User: What is the target, and what is its site like?

Reply: It is WD repeat-containing protein 55 (WDR55) from Arabidopsis thaliana, possibly just one domain of it. The site consists mostly of loops, with a few strand residues, and mixes acidic and polar side chains with some aromatic, aliphatic and basic ones. All structures and binding outcomes here come from computation, not measurement.

User: The target sequence is: MEIDLGANAFGIDFHPSTNLVAAGLIDGHLHLYRYDSDSSLVRERKVRAHKESCRAVRFIDDGQRIVTASADCSILATDVETGAQVAHLENAHEDAVNTLINVTETTIASGDDKGCVKIWDTRQRSCSHEFNAHEDYISGMTFASDSMKLVVTSGDGTLSVCNLRTSKVQSQSEFSEDELLSVVIMKNGRKVICGTQNGTLLLYSWGFFKDCSDRFVDLAPNSVDALLKLDEDRLITGCDNGIISLVGILPNRIIQPIGSHDYPIEDLALSHDKKFLGSTAHDSMLKLWNLEEILEGSNVNSGNASGAAEDSDSDNDGMDLDNDPSKSSKGSKRKTKSKANTLNATNNFFADL

My starting binder, a 123-residue nanobody, is: DVQLVESGGGLVQPGGSLRLSCAASGFTFSRYYVGWFRQAPGKEREFIGAISYSGGSTYYAVSEKGRFTISRDNSKNTLYLQMNSLRPEDTAVYYCAAQRRYFSGYTYEYDYWGQGTLVTVSS

Computed backbone of the complex, before any changes:
Amino acid sequence: MEIDLGANAFGIDFHPSTNLVAAGLIDGHLHLYRYDSDSSLVRERKVRAHKESCRAVRFIDDGQRIVTASADCSILATDVETGAQVAHLENAHEDAVNTLINVTETTIASGDDKGCVKIWDTRQRSCSHEFNAHEDYISGMTFASDSMKLVVTSGDGTLSVCNLRTSKVQSQSEFSEDELLSVVIMKNGRKVICGTQNGTLLLYSWGFFKDCSDRFVDLAPNSVDALLKLDEDRLITGCDNGIISLVGILPNRIIQPIGSHDYPIEDLALSHDKKFLGSTAHDSMLKLWNLEEILEGSNVNSGNASGAAEDSDSDNDGMDLDNDPSKSSKGSKRKTKSKANTLNATNNFFADL
Amino acid sequence: DVQLVESGGGLVQPGGSLRLSCAASGFTFSRYYVGWFRQAPGKEREFIGAISYSGGSTYYAVSEKGRFTISRDNSKNTLYLQMNSLRPEDTAVYYCAAQRRYFSGYTYEYDYWGQGTLVTVSS
């Protein structure tokens, strides 16, 4: 299912418990859409959140509020039910704010165009940490809650690890020869995967961040602007050729296509129940892909690999992110291999490895 | 130093064609989205279109409906604008601009700007 937003979206996030999806638009608007299992996608709310592009959006407080970040250097909190402004940090950064992630229930992280990362207490509305490890835009962030470490990627070609307990940059990688655009943690916290501008995925072993331990180069030579963890063994890529793919990590392989846009992919997100993948691109479109149908077609069992459903226009599947409570898609209560991971044989196999 | 230098402007009759060039230096051209804007006297700067890193994707303002074609040559660090069927209302200063990672029609999203080249369409 799909809808024309009327402008390009930078950021997308799903409500942690209901069928709502938020999009931050290049014109500074925040849109809120309601969807259902019948593939209905209806705009529920439109808010003029910022004067300049709304570059990132995240639900907080169990979905009662939405935090947005903008090129106007501000961070705004909006009440989901009323659309009213709850908080406004007008000069949150000195530069355009590109990224947001959830860190804890009461903290968020933001990254700007000049490499500054800040941690905010959402109740006190104050900055608790600031990290300046990077000399170029912050492109992606992910959080490891068990160690209280934030992993940050930048256009300067490096990855940094910021320790929230010590308020220090604990590690920084060597220059990777390319811009790092996206990041996820996988393999139960043992691997960090970065998407690059040339289409390579760089795999870092946790704790050994000077250089990557492996490279996945079989993707097309198109920038990997979005990465989304499906489960501990599989991720979803969004590339600047408009292609969305399901990719296996260790063993590294392209499993299947999921979908496409005619224009570069900007962002990806999973619904709270993992039934839908949301995608935005440079075509002003929001598309929701039914992952349960896509996964069912691809997971008809290994013995039925010649099935026509795998040869059709079906795209790749999505899985629950259940063992890392620090992930930005953590809004769902999924912590186990239960029903959202209905790839029973495949999931159980990868979970044992 | 970063430089974007437009050239190829000048006087052309209505219905004519003109090709603008933008030479880039001081940055890694192949890693930037690049685009064209124009500004008529007394008006705000208007987006024309932009092109992705490899040139595989182009985005045009709705008002330009097939008259203008954007291309790039990364080996020459050059952006091009082919303008056909020119009209007097196309008279403006034409600017090239570059930005990282964003495919945008909004001026505040662009990091680097050229000084502009004047195009005059009149009989």

Numbering runs sequentially along each chain, without an antibody scheme. For the first round, would R100K, F103Y and S104L in the binder's CDR3 loop tighten or loosen the grip on the target?

Reply: The starting design has no reliable pose, so the old residues have no assignable contacts. As for the grip, likely neither: the variant is predicted to fare just as poorly. It finds no settled placement either, and the start remains the baseline, the design on which replacements are made.

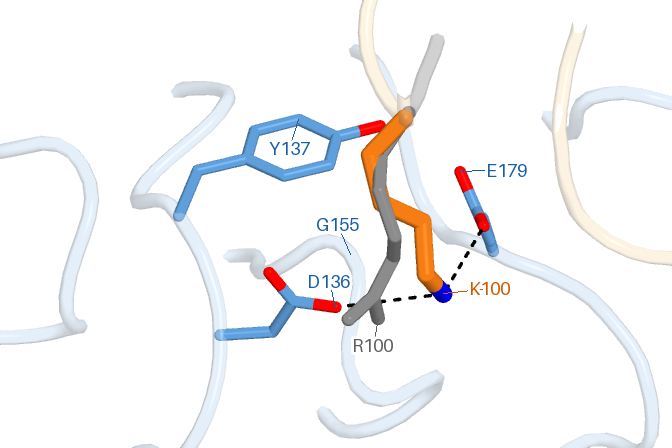
R100K near target D136, Y137 and E179, with the earlier binder overlaid on the new pose, the old side chain gray, the new one orange and target residues blue. Each close-up shows one of several predicted models, with close polar atoms joined by dashes; the text follows the consensus of the predictions, so the two can differ.

User: Do Y53S in CDR2 and Y108R in CDR3, again with no old contacts to go on, make the binder stick better?

Reply: No, predicted binding stays roughly where it was. The pose is still uncertain, so contacts explain nothing, and the baseline stands.

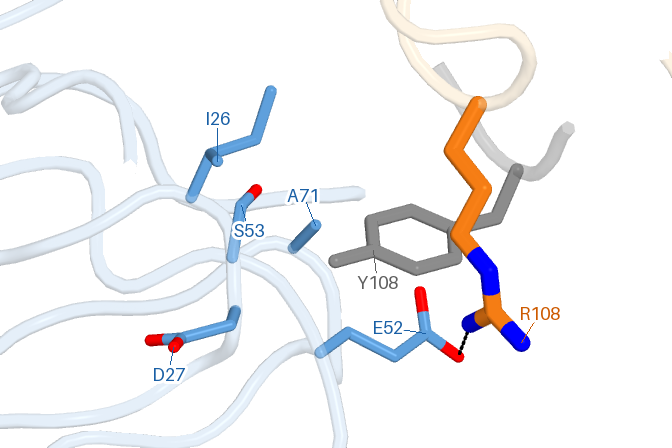
Y108R with target I26, D27, E52 and S53.

User: Could R100K and Y102F, in CDR3 of that same unplaced baseline, give a tighter hold?

Reply: Yes, a tighter hold is predicted, and a credible pose appears. Binder K100 forms salt bridges with target D136 and E179. Binder F102 rests against target Y263, P264 and H282, with a backbone hydrogen bond to H282. Plausibly lysine suits the acidic loops while phenylalanine suits the ring-rich surface, though this round cannot separate their effects. Both replacements enter the baseline.

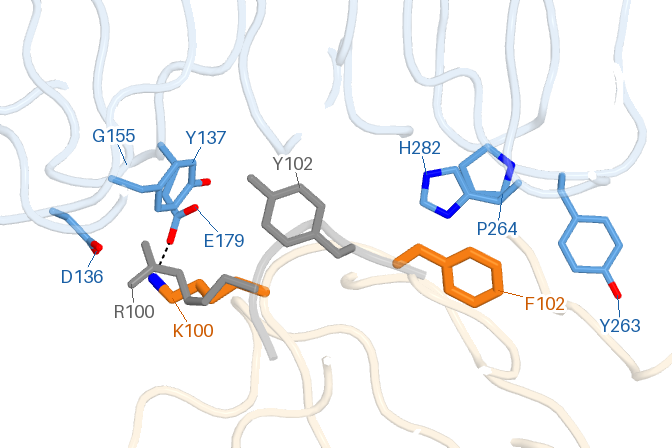
Y102F and R100K with target D136, E179, Y263, P264 and H282.

User: Binder Y53 now lies against target Q197 and S223, hydrogen bonding to Q197, and F102 has those ring contacts. Would the binder bind better or worse after Y53R and F102Y?

Reply: Worse, according to the prediction. The variant cannot be placed reliably, and either replacement could be responsible. Neither is kept.

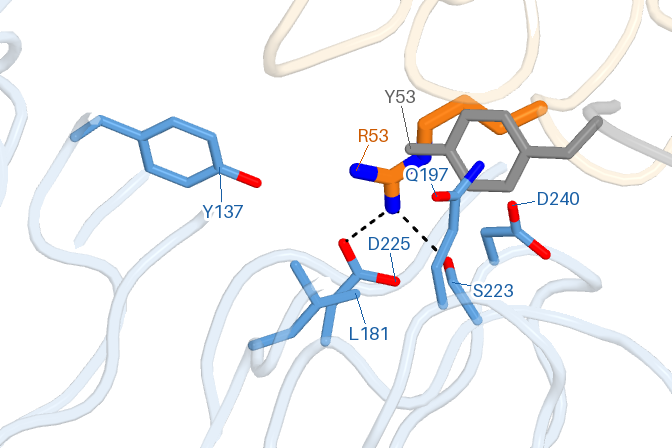
Y53R with target Q197, S223, D225 and D240.

User: Binder Y33, in CDR1, hydrogen bonds to target S223 and D240 and leans on D240. Is a variant combining Y33R, Y53W and F102Y an upgrade or a downgrade for binding?

Reply: A large predicted downgrade, with no trustworthy pose. Three aromatic interface residues change together, so the loss cannot be pinned on one. The baseline stays.

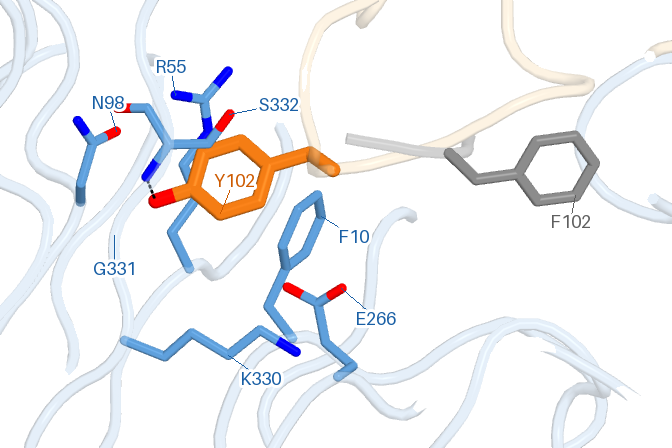
F102Y with target F10, R55, N98 and E266, the earlier binder overlaid on the new pose.

User: Binder S30, in CDR1, has no lasting contact with the target. Would S30K together with F102Y tighten or loosen the grip?

Reply: Loosen it greatly, the prediction says, and the pose becomes uncertain. Suspicion falls on position 102, which does touch the target, but the added lysine could cause trouble of its own. Both are dropped.

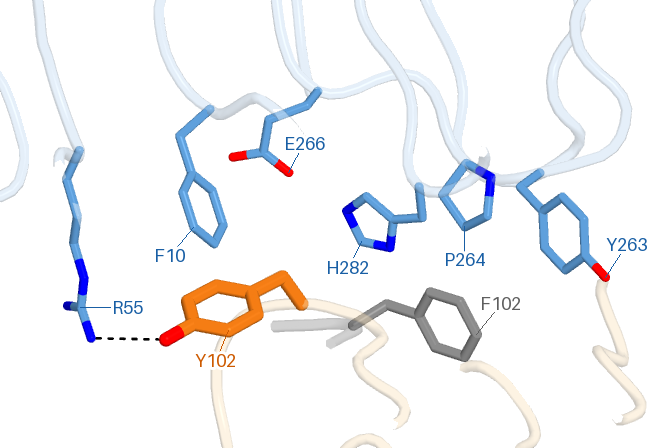
F102Y with target F10, R55, Y263, P264 and H282.

User: Do Y33R and F102Y make the binder stick better if Y53 is left alone? They replace the residues beside target D240 and H282, respectively.

Reply: No, they make computed binding far worse, again without a dependable pose. Y53W is therefore not needed for such a loss, but these two replacements remain entangled. The baseline is unchanged.

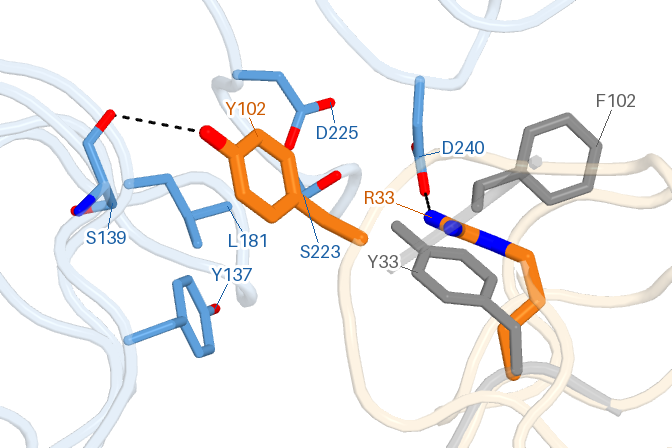
F102Y and Y33R with target Y137, S223, D225 and D240, the earlier binder overlaid on the new pose.

User: Binder Q99, in CDR3, makes no persistent target contact. Could Q99G with F102Y give a tighter hold?

Reply: No, a much looser hold is expected, and no clear placement emerges. Glycine may make the loop too flexible, although F102Y is common to all the recent losses. Neither carries forward.

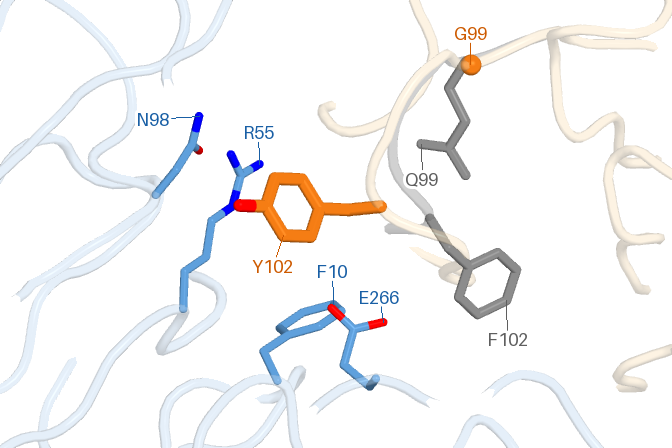
F102Y and Q99G with target F10, R55, N98 and E266, the earlier binder overlaid on the new pose.

User: In CDR2, binder S54 hydrogen bonds to the backbone of target P221. In CDR3, T107 has no stable partner, and E109 forms a salt bridge with target R55. Would binding be better or worse after S54T, T107P and E109Y?

Reply: Better, as modelled. T54 keeps the hydrogen bond, P107 still lacks a partner, and Y109 trades the salt bridge for packing against target I26. Nearby, binder F102 gains target F10 and hands Y263 and P264 over to binder F103, while binder Y33 loses its bond to target S223.

Added nonpolar contact and a loop stiffened by proline might both help, but no replacement is tested alone. All three join the baseline.

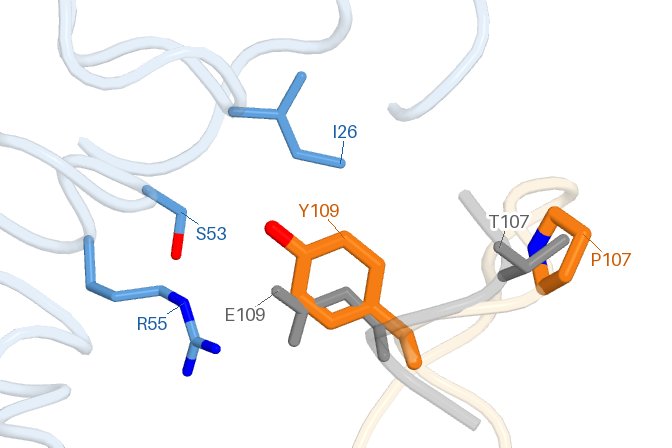
E109Y and T107P with target I26, S53 and R55.

User: Binder R31, in CDR1, hydrogen bonds to the backbone of target E177 and lies against E179. Is R31K an upgrade or a downgrade?

Reply: Neither; a sideways move in the prediction. K31 forms salt bridges with target D136 and E179 and bonds to the G155 backbone. The pose shifts, bringing binder framework residues R45 and F47 to target N323. However, binder K100 loses its bridge to E179, and binder Y60 its backbone bond to target Y263. The lysines may simply compete for one acidic patch. The baseline keeps R31.

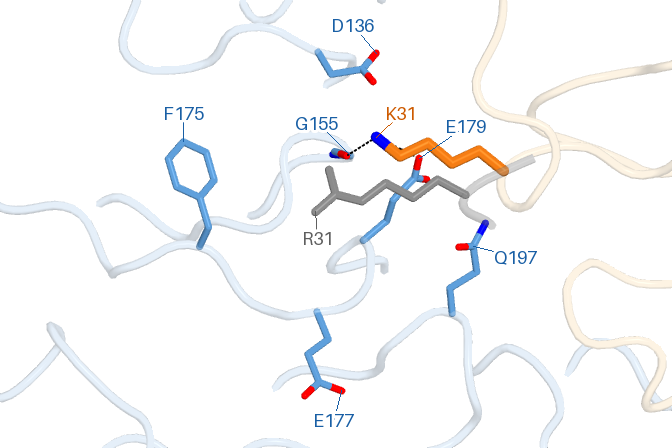
R31K with target D136, G155, E177 and E179.

User: Binder F102 currently sits against target F10, R55 and H282. Would F102Y alone tighten or loosen the grip?

Reply: Loosen it, by the prediction. Y102 still meets F10 and R55 and adds a hydrogen bond to R55, but leaves H282. Elsewhere, binder R31 gains contact with target D178, and binder Y60 loses its bond to target Y263.

This round isolates the extra hydroxyl. Fitting it in and stripping away its water may cost more than the new bond repays, which would also fit the earlier losses involving F102Y. F102 stays.

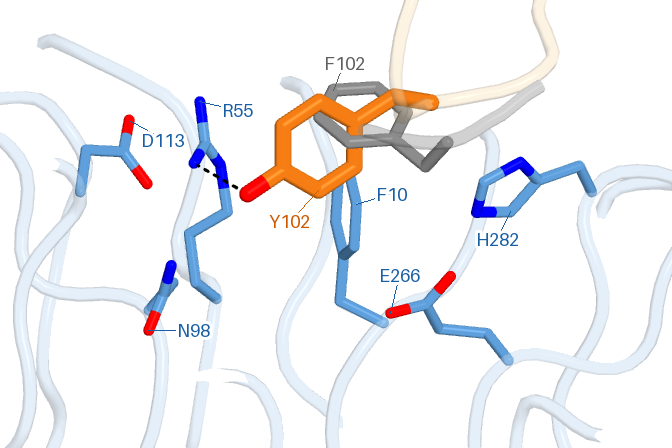
F102Y with target F10, R55, E266 and H282.

User: Binder Y33 still presses against target D240 and hydrogen bonds to it. Does Y33K make the binder stick better?

Reply: No, it makes predicted binding far worse, and the pose is no longer reliable. Lysine beside aspartate looks attractive, but a flexible charged chain probably cannot stand in for a broad, rigid ring. The Y33R variants are consistent with that reading. The baseline keeps Y33.

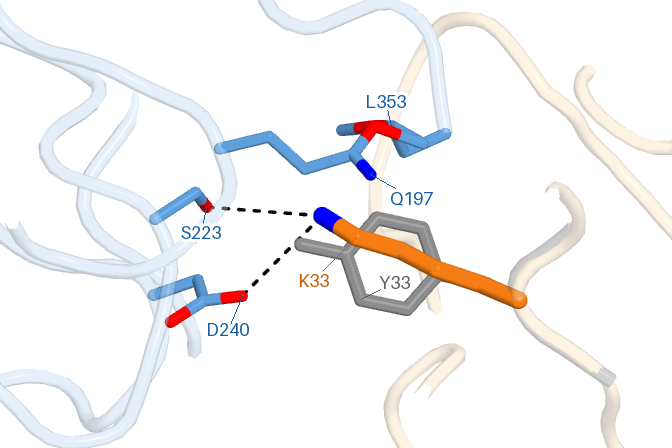
Y33K with target Q197, S223 and D240, the earlier binder overlaid on the new pose.

User: Binder Y53 rests on target Q197 and S223. Could Y53R by itself give a tighter hold?

Reply: No, the modelled hold stays similar. R53 keeps the Q197 packing, hydrogen bonds to S223 and forms salt bridges with target E179 and D225. Binder S30 and T54 also pick up Q197. In exchange, binder K100 loses its bridge to target E179, binder R31 its bond to target E177, and binder Y33 its packing against target D240. Gains and losses seem to cancel, so the baseline stands.

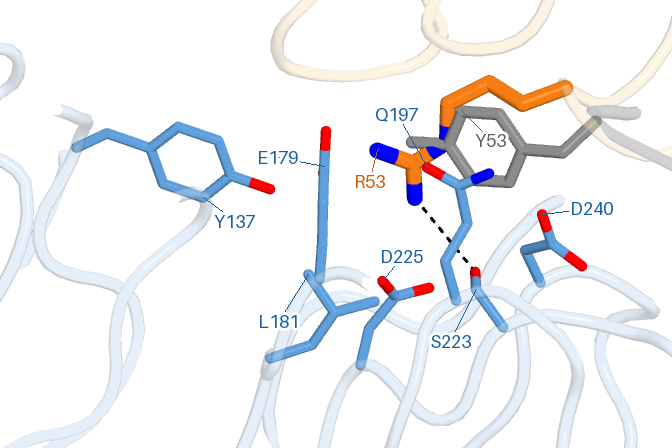
Y53R with target E179, Q197, S223 and D225.

User: In the baseline, binder R31 meets target E177 and E179, binder Y33 meets target D240, and S104 in CDR3 only grazes target I26 and H282. Would binding be better or worse after R31K, Y33W and S104I?

Reply: Better, the prediction says. The pose shifts, K31 makes a backbone hydrogen bond to target Q197, and W33 spans target D240 and P264. I104 merely brushes target Y263, P264 and H282. Binder F103 moves off Y263 and P264 onto target N8, F10 and I26, and binder F102 lets go of H282.

The larger ring at 33 may cover this surface more fully. R31K alone changes little, but the credit here cannot be divided. All three are kept.

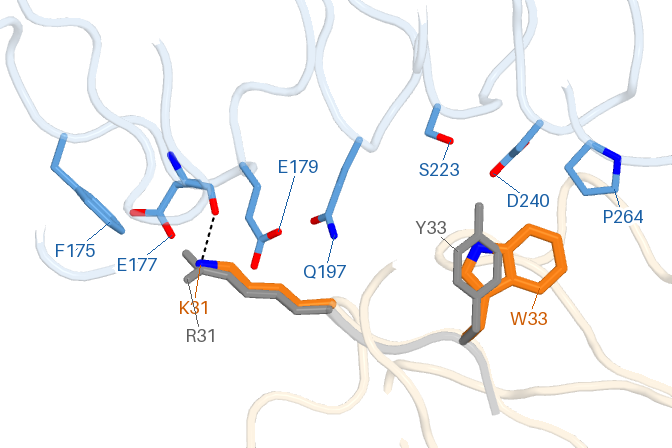
R31K and Y33W with target E179, Q197, D240 and P264.

User: Which design is best overall?

Reply: The one from that round: DVQLVESGGGLVQPGGSLRLSCAASGFTFSKYWVGWFRQAPGKEREFIGAISYTGGSTYYAVSEKGRFTISRDNSKNTLYLQMNSLRPEDTAVYYCAAQKRFFIGYPYYYDYWGQGTLVTVSS

It carries R31K, Y33W, S54T, R100K, Y102F, S104I, T107P and E109Y. It is predicted to bind far better than the start, with moderate confidence in the modelled interface.

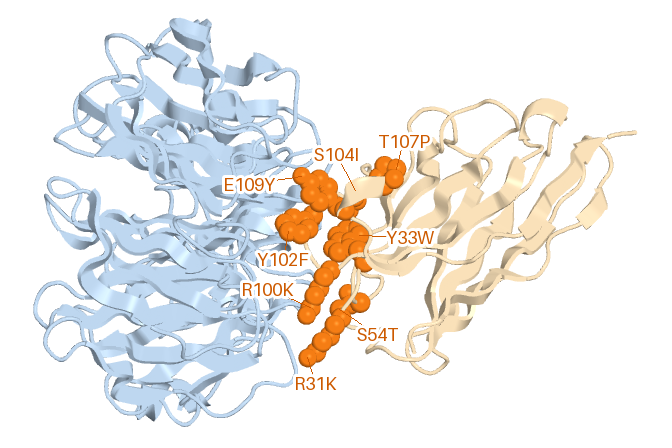
The whole final complex, with the target pale blue, the binder pale orange and side chains that differ from the start as orange spheres.

User: What does this target want from a binder?

Reply: The predictions favor aromatic packing beside well-placed positive charges. In CDR3, F102 covers target F10 and R55, binder F103 reaches target N8, F10, I26, E266 and H282, and binder Y106 and Y109 gather around I26. Binder K100 pairs with target D136 and E179, and binder R101 with target D113, despite lying near the like charge of R55.

In CDR1, they favor a large aromatic at 33, against target D240 and P264. CDR2 supplies hydroxyl-bearing residues for packing and hydrogen bonds: binder Y53, T54, S57 and Y59 meet target Q197, P221, N222 and D240, respectively.

They argue against tyrosine at 102 and against lysine, perhaps also arginine, at 33. Extra salt bridges from 31 or 53 bring no predicted gain on their own, possibly because they take target E179 away from binder K100.